A phenylalanine on a strand, next to a helix rich in methionine and leucine, marks the site considered here on a DUF1381 domain-containing protein from Staphylococcus. The binder is a 66-residue helical minibinder, and each mutant in this ranked series is compared with the best design so far. All structures and outcomes are computed predictions, with no measurements behind them.

Target sequence: MAKEVIGRNERVILVQVNTKTGDERALYKDDYGGGFQPTTNVAAATDFETKEKADKLAEMLNMLYSMTGNVFKAHSVSEVVERKFLDKELTDNVEKENETTERDTNS

Starting binder sequence: NNMTLPEQERAIRALLRVVNRVEAFVARIERDSSDEDDLMLADKLKIQAPKLRAALKRELRAVLAA

Computed backbone of the complex, before any changes:
């Protein structure tokens, strides 16, 4: 279920790390080139939905980086974003959030 | 340039083993996956692996001939 703004949203994305500088870039699928391009705009990152999918793609990317002498390493990354209305009074019912969800957390 | 000939040979043979594993992995992806991202990356690997193998074999022959 996609939520527009408020609530909890989870994604699995890929992050390219430059192993010489430590610079981090999220990866998005380029509709024109068919590959994955780096970006500093994390919101533009492609959601690969599962760790299994992201890990497989990262492994293939890392094979490519290694075979072509690139200094990059791709990692699967869990992203969790939770947004709440601040104009609502905080209550002791915060703990009850976990009562309404039986989903496994994806950390 | 800073490696001995035996060290160069070992490094080349190790890289040839990596190429073999990559090609086996690509074959598995092509056999088992219909995902477009999987197939796109597998296709790129499939193009690169034989090229690297050929270059490594040429380098290996040069090292063994020295």
């Amino acid at each position: 279920m996609a939520k527009e703004v408020i609530g909890r949203n989870e994604r699995v994305i890929l992050v390219q790390v430059n192993t010489k500088t430590g610079d981090e870039r999220a990866l998005y699928k380029d509709d024109y080139g068919g590959g994955f391009q780096p970006t500093t705009n994390v919101a533009a990152a492609t959601d690969f939905e599962t760790k299994e999918k992201a890990d497989k793609l990262a492994e293939m990317l890392n094979m490519l980086y290694s075979m072509t002498g690139n200094v990059f390493k791709a990692h699967s990354v869990s992203e969790v974003v939770e947004r709440k209305f601040l104009d609502k009074e905080l209550t002791d019912n915060v703990e009850k959030e976990n009562e309404t969800t039986e989903r496994d957390t994806n950390s | 340039n800073n490696m001995t000939l035996p060290e160069q040979e070992r490094a080349i043979r190790a890289l040839l083993r990596v190429v073999n594993r990559v090609e086996a992995f690509v074959a598995r992806i092509e056999r088992d996956s219909s995902d477009e991202d999987d197939l796109m990356l597998a296709d790129k690997l499939k193009i690169q692996a034989p090229k690297l193998r050929a270059a490594l074999k040429r380098e290996l022959r040069a090292v063994l001939a020295a």

Would the M40N mutant be expected to hurt the binder's grip on the target?

Result: Yes, it is predicted to weaken binding. The mutation replaces a flexible, nonpolar methionine in the binder's second helix with a shorter, polar asparagine. Neither the start nor this mutant can be placed reliably on the target, so contacts cannot explain the decline. Asparagine's poor fit to helices may contribute. The binder keeps M40.

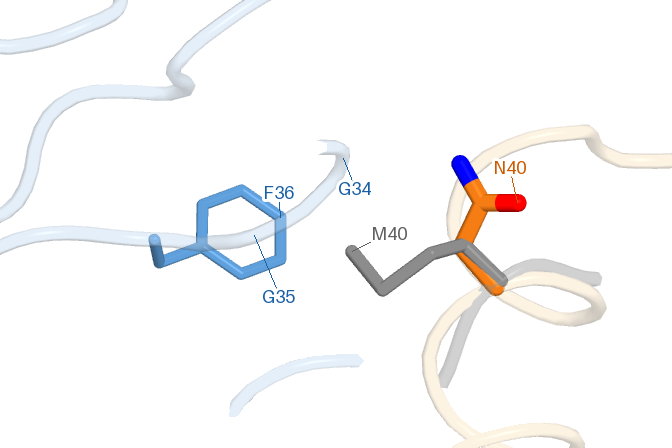
M40N is shown near target G34, G35 and F36, with the old side chain in gray, the new one in orange and the target's residues in blue. In every panel, a dashed line is a polar contact in that particular model; the description keeps to bonds found in a majority of the models.

Should the L52Y mutant be considered a downgrade from the best design so far?

Result: No, it is a large predicted upgrade. Where the start has no dependable placement, this mutant rests Y52, in the binder's second helix, against target M67. Aromatic rings pair well with methionine's polarizable sulfur, which may help settle the binder on the target helix. L52Y is carried forward.

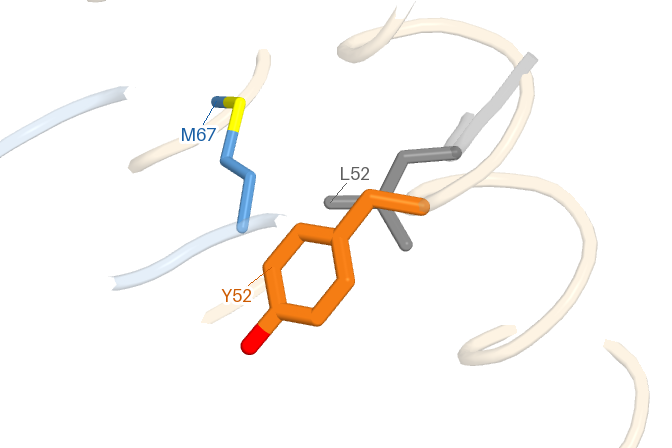
The binder's L52Y mutation is shown with target M67.

How does predicted affinity change with L45G?

Result: It falls sharply. L45, in the binder's second helix, lies against target M60, M63 and L64, whereas glycine only grazes L64. Binder Q48 also loses target L64 and T68, while in the first helix binder V18 and V19 pick up target M67 and binder V22 meets target L64. Removing the side chain probably leaves a hydrophobic gap and lets the binder shift, and glycine may also loosen the helix. L45 stays.

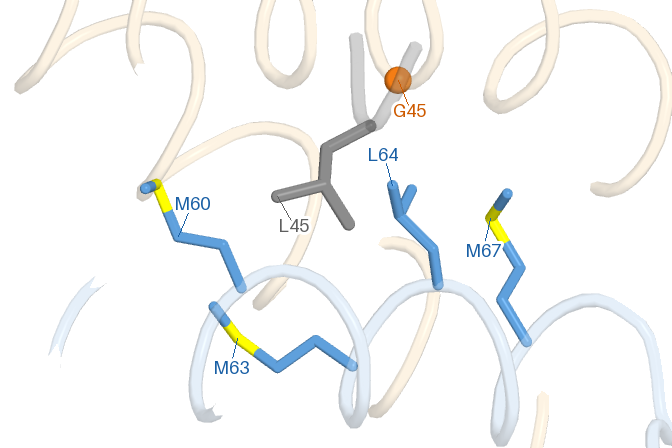
L45G is shown with target M60, M63, L64 and M67.

Should we expect A55Q to boost binding?

Result: Yes, a boost is predicted. Position 55 is in the binder's second helix, and neither alanine nor glutamine makes a lasting contact with the target, so the contacts leave the gain unexplained. An indirect effect of the more polar side chain on the binder itself is possible. The best design so far becomes L52Y/A55Q.

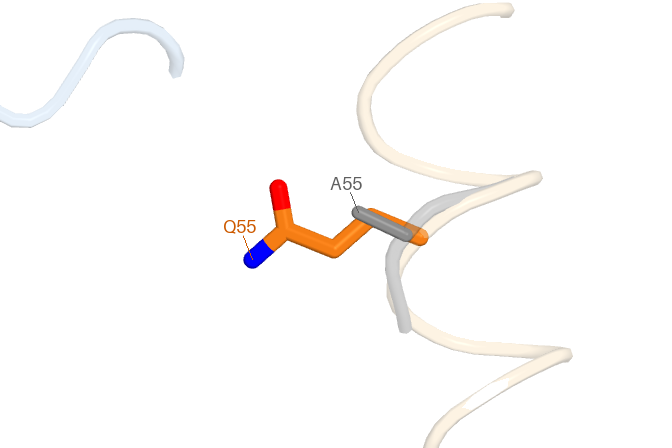
A55Q is shown with no target residue close enough to draw.

Does Y52L weaken predicted binding?

Result: Yes, it does. This mutation restores the original leucine in the second helix, now with Q55 present. Leucine touches target M67 just as tyrosine does, so simply reaching that methionine does not account for the difference. Tyrosine's broad, flat ring plausibly makes the better partner, in agreement with the earlier comparison of these residues. Y52 is retained.

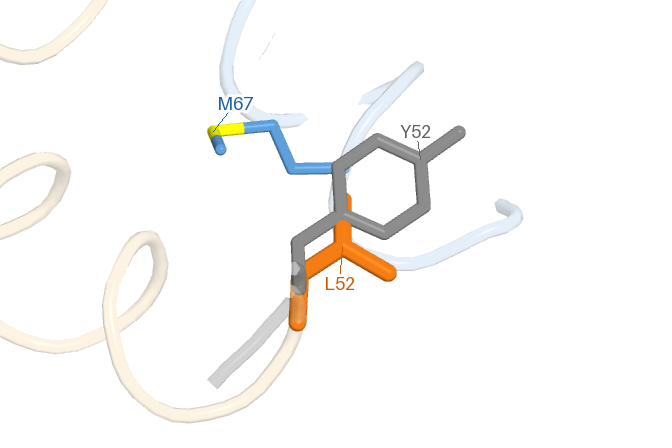
The binder's Y52L mutation is shown with target M67.

Would the L41F mutant loosen the binder's modelled hold on the target?

Result: Yes, predicted binding is much weaker. L41, in the binder's second helix, nestles between F36 on a target strand and L57, M60 and L61 on the target helix. Phenylalanine has the same partners, so no lost contact explains the drop. The likely difficulty is shape: a rigid, larger ring may fit poorly in a space that suits leucine, although both are hydrophobic. L41 stays.

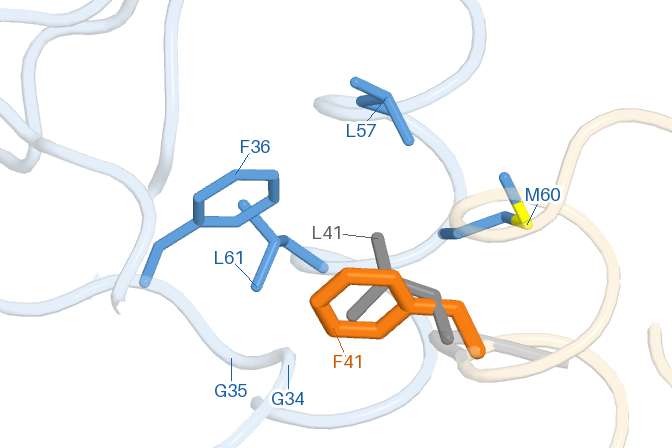
L41F is shown with target F36, L57, M60 and L61 among its neighbors.

Is the D38E mutant a step down from the best design so far?

Result: No, it is a predicted step up. Near the beginning of the binder's second helix, both aspartate and glutamate lie against target K56 and M60 and form a salt bridge with K56. Glutamate keeps the negative charge and adds a methylene group, which may let it reach the lysine more comfortably. Binder I29 also gains a contact with target M60, another possible contribution. The best design so far is now D38E/L52Y/A55Q.

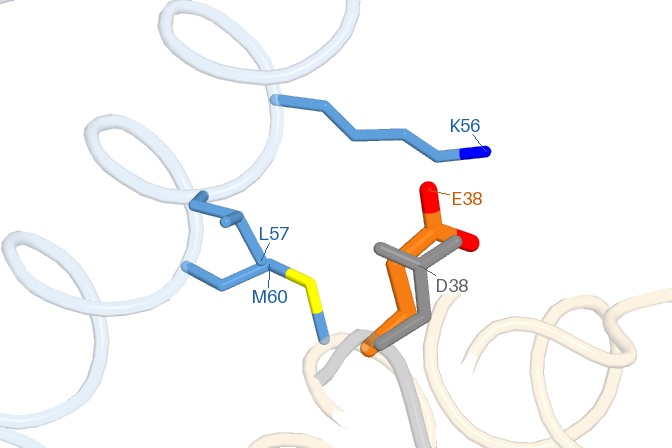
D38E is shown with target K56, L57 and M60.

What happens to predicted affinity with L45F?

Result: It drops steeply. Phenylalanine at binder position 45 keeps leucine's contacts with target M60, M63 and L64 and extends to M67. Touching more of the target need not mean fitting it better, and the ring may crowd the space between the binder and target helices. The mutation is set aside.

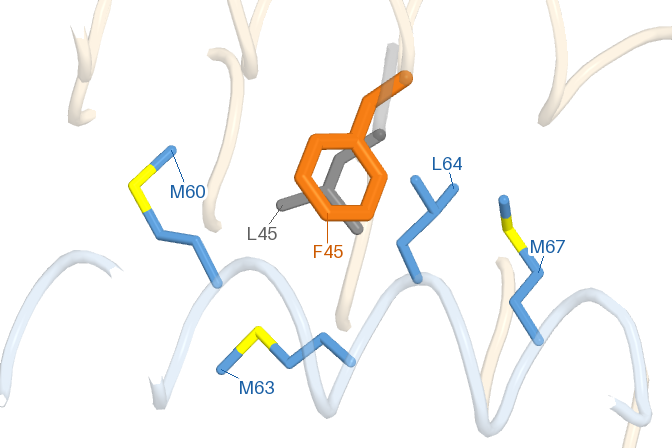
L45F is shown with target M60, M63, L64 and M67.

Should we expect stronger binding from F25V?

Result: No, expect essentially no change. F25, in the binder's first helix, covers target M60 and M63, while the smaller valine only brushes M63. Elsewhere, binder E36 gains a salt bridge with target K29. That pairing may offset the lost packing, or the ring may contribute little to begin with. With no clear gain, F25 stays.

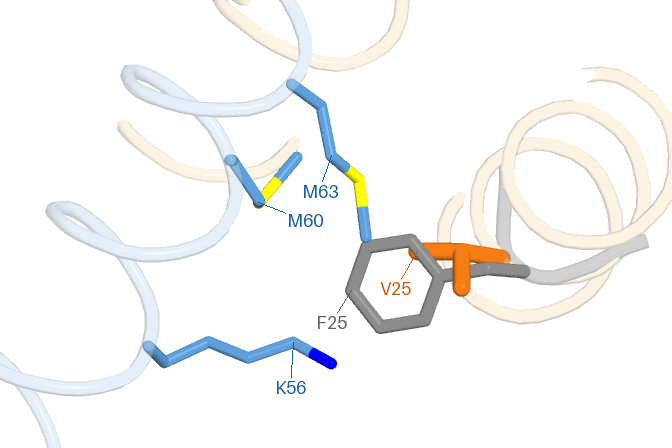
F25V is shown with target K56, M60 and M63.

Does R28A weaken binding in the model?

Result: No, predicted binding looks unaffected. Neither arginine nor alanine at this position in the binder's first helix engages the target consistently. The long, positively charged side chain therefore seems dispensable for the interface, and alanine suits a helix well. The mutation is not carried forward.

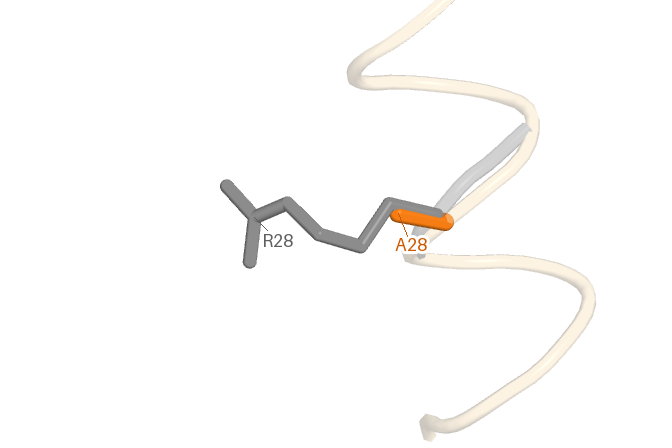
R28A is shown with no target residue near enough to appear.

Would the L15G mutant hurt the binder's grip?

Result: No, binding is predicted to hold steady. Position 15, in the binder's first helix, has no persistent contact with the target before or after the mutation. The same exchange is very costly at binder position 45, which suggests that a leucine's value depends on what it faces. This outcome does not establish that glycine is harmless to the binder's fold. L15 stays.

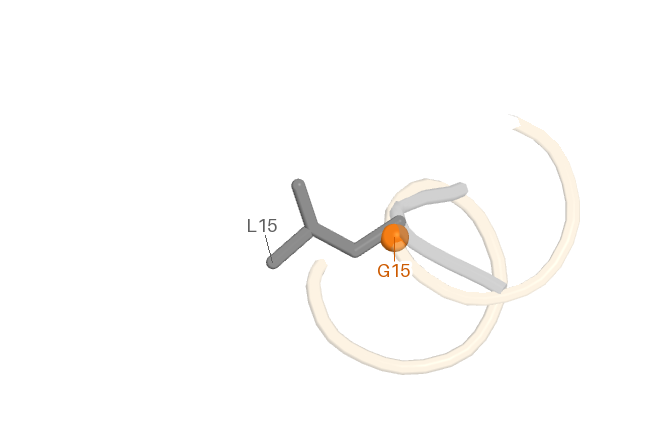
L15G is shown with no target residue within drawing range.

Should the L45E mutant count as a downgrade from the best design so far?

Result: Yes, a large predicted downgrade. Glutamate at binder position 45 still reaches target M60, M63 and L64 and adds M67. These nonpolar side chains offer its carboxylate no compensating charge, so the cost of drawing it out of water probably outweighs any packing. Glutamate at binder position 38, by contrast, has a target lysine to pair with. L45 is retained.

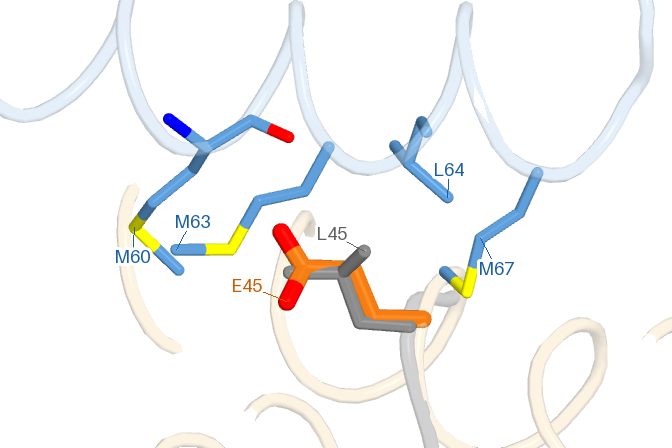
L45E is shown with target M60, M63, L64 and M67.

What does Y52W do to predicted affinity?

Result: Predicted affinity falls a long way. Tryptophan preserves tyrosine's contact with target M67, but binder A49, about a turn away on the second helix, loses its own contact with that methionine. The larger double ring may prop the helices apart, so being aromatic appears insufficient at this position. Y52 stays.

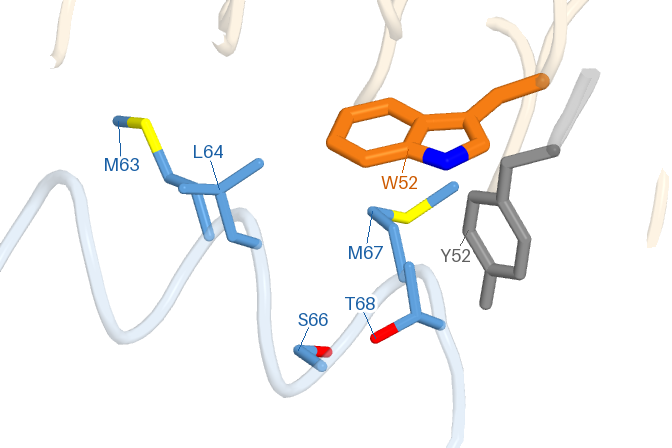
Y52W is shown with target M63, L64, S66, M67 and T68.

Is F25L likely to boost binding?

Result: No, predicted binding stays about the same. Leucine in the binder's first helix keeps phenylalanine's contact with target M63 and gives up the one with M60. Together with the valine mutant, this suggests that position 25 accepts hydrophobic side chains of several sizes. F25 remains in place.

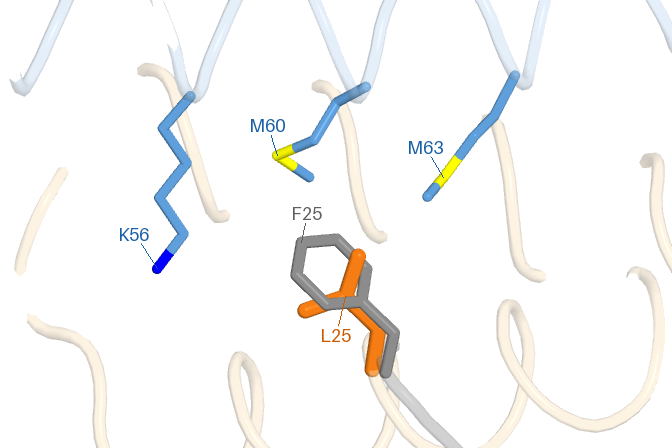
F25L is shown with target K56, M60 and M63.

Does K44Y weaken computed binding?

Result: Yes, by a wide margin. K44, in the binder's second helix, leans on target L64, presumably through the hydrocarbon part of its side chain, and tyrosine touches L64 too. Binder Q48 loses target T68, while binder F25, I29 and D35 gain contacts with target E59, K56 and K53, respectively. This pattern suggests that the ring tips the binder toward the earlier turns of the target helix, though losing the positive charge could also matter. K44 is kept.

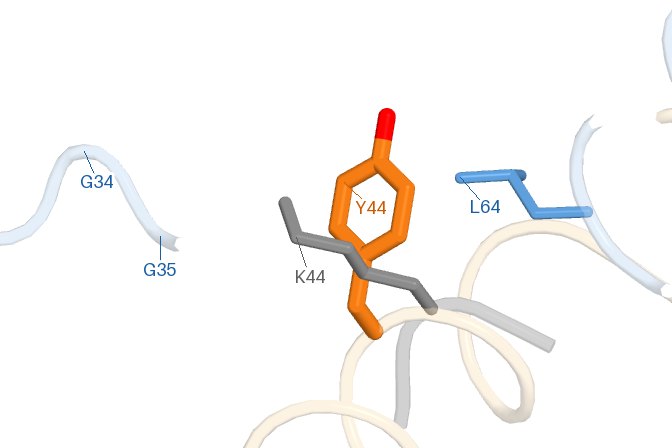
K44Y is shown with target G34, G35 and L64.

Would the L45S mutant cost the binder some of its grip?

Result: Yes, it is predicted to weaken binding greatly. Serine at binder position 45 keeps target L64 but no longer reaches M60 or M63. Binder K44 and Q48 both lose target L64, and Q48 also leaves target T68. Meanwhile, binder V18 and V19 meet target M67, and binder Y52 meets target T68. The rearrangement resembles the one with glycine, suggesting that a small side chain cannot support the same seating on this hydrophobic patch. L45 stays.

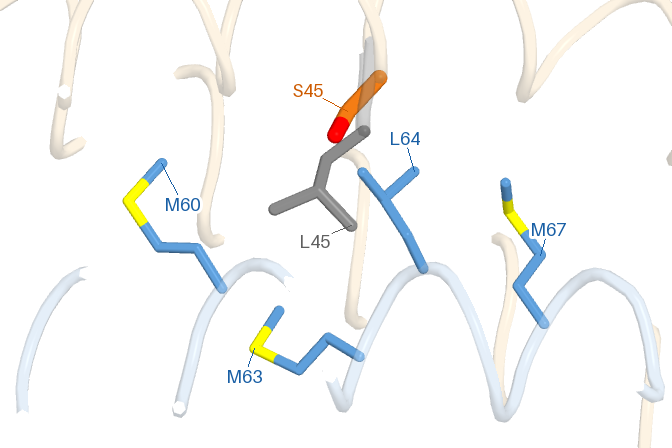
L45S is shown with target M60, M63, L64 and M67.

Does the L45I mutant rank as a downgrade from the best design so far?

Result: No, it is predicted to be essentially a lateral move. Isoleucine at binder position 45 maintains the contacts with target M60, M63 and L64 and adds M67. Phenylalanine and glutamate touch those same residues and fare far worse, so the likely requirement is a nonpolar side chain of about leucine's volume. Isoleucine offers no clear advantage, and L45 is kept.

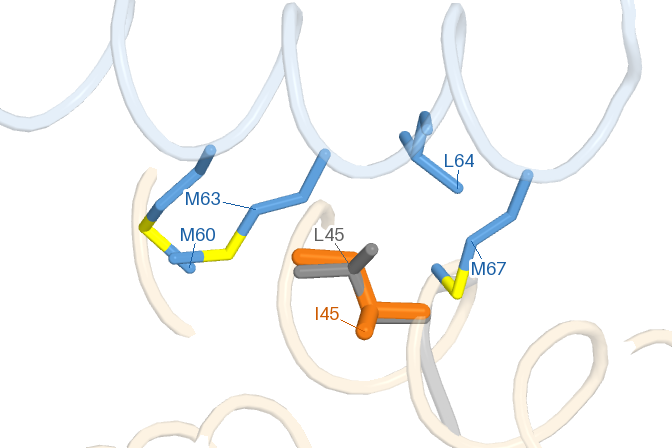
L45I is shown with target M60, M63, L64 and M67.

The best design overall is D38E/L52Y/A55Q. It ranks far above the start in predicted binding, and its interface is modelled with confidence.

Final binder sequence: NNMTLPEQERAIRALLRVVNRVEAFVARIERDSSDEDELMLADKLKIQAPKYRAQLKRELRAVLAA

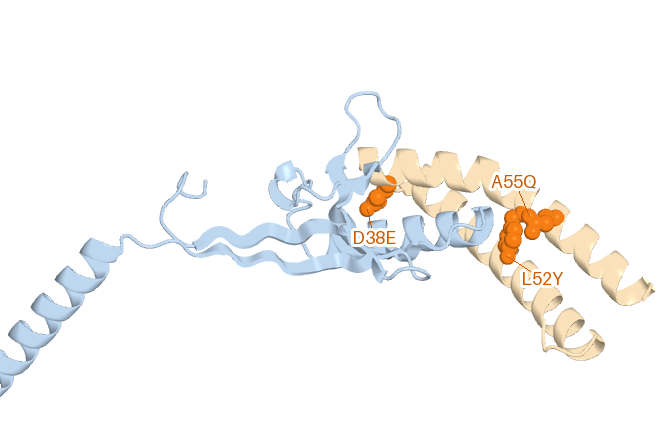
The whole final complex is shown with the target in pale blue, the binder in pale orange and the mutated binder side chains E38, Y52 and Q55 as orange spheres.

Against this target, the predictions favor a binder whose second helix lays closely fitted nonpolar side chains along the target's methionines and leucines. Binder position 41 prefers leucine to phenylalanine against target F36, L57, M60 and L61. Position 45 takes leucine or isoleucine against target M60, M63 and L64, and position 52 does better with tyrosine than with leucine or tryptophan against target M67. Around these, binder M40 lies on target G35 and F36, and binder K44 on target L64, each outranking the one replacement tried. Binder V22, Q48 and A49 add packing, but their preferences are untested.

Beside this hydrophobic patch, the modelled interface pairs acidic side chains with target lysines. Glutamate is favored over aspartate at binder position 38, facing target K56, while the untested binder D35 and D37 pair with target K53, and D37 also with target K29. Glutamine is favored over alanine at binder position 55 for reasons the contacts do not reveal, and positions 15, 25 and 28 in the first helix tolerate the smaller residues tried. The changes to avoid, according to the predictions, are aromatic rings at binder positions 41, 44 and 45, a ring larger than tyrosine's at 52, and a tiny or acidic residue at 45.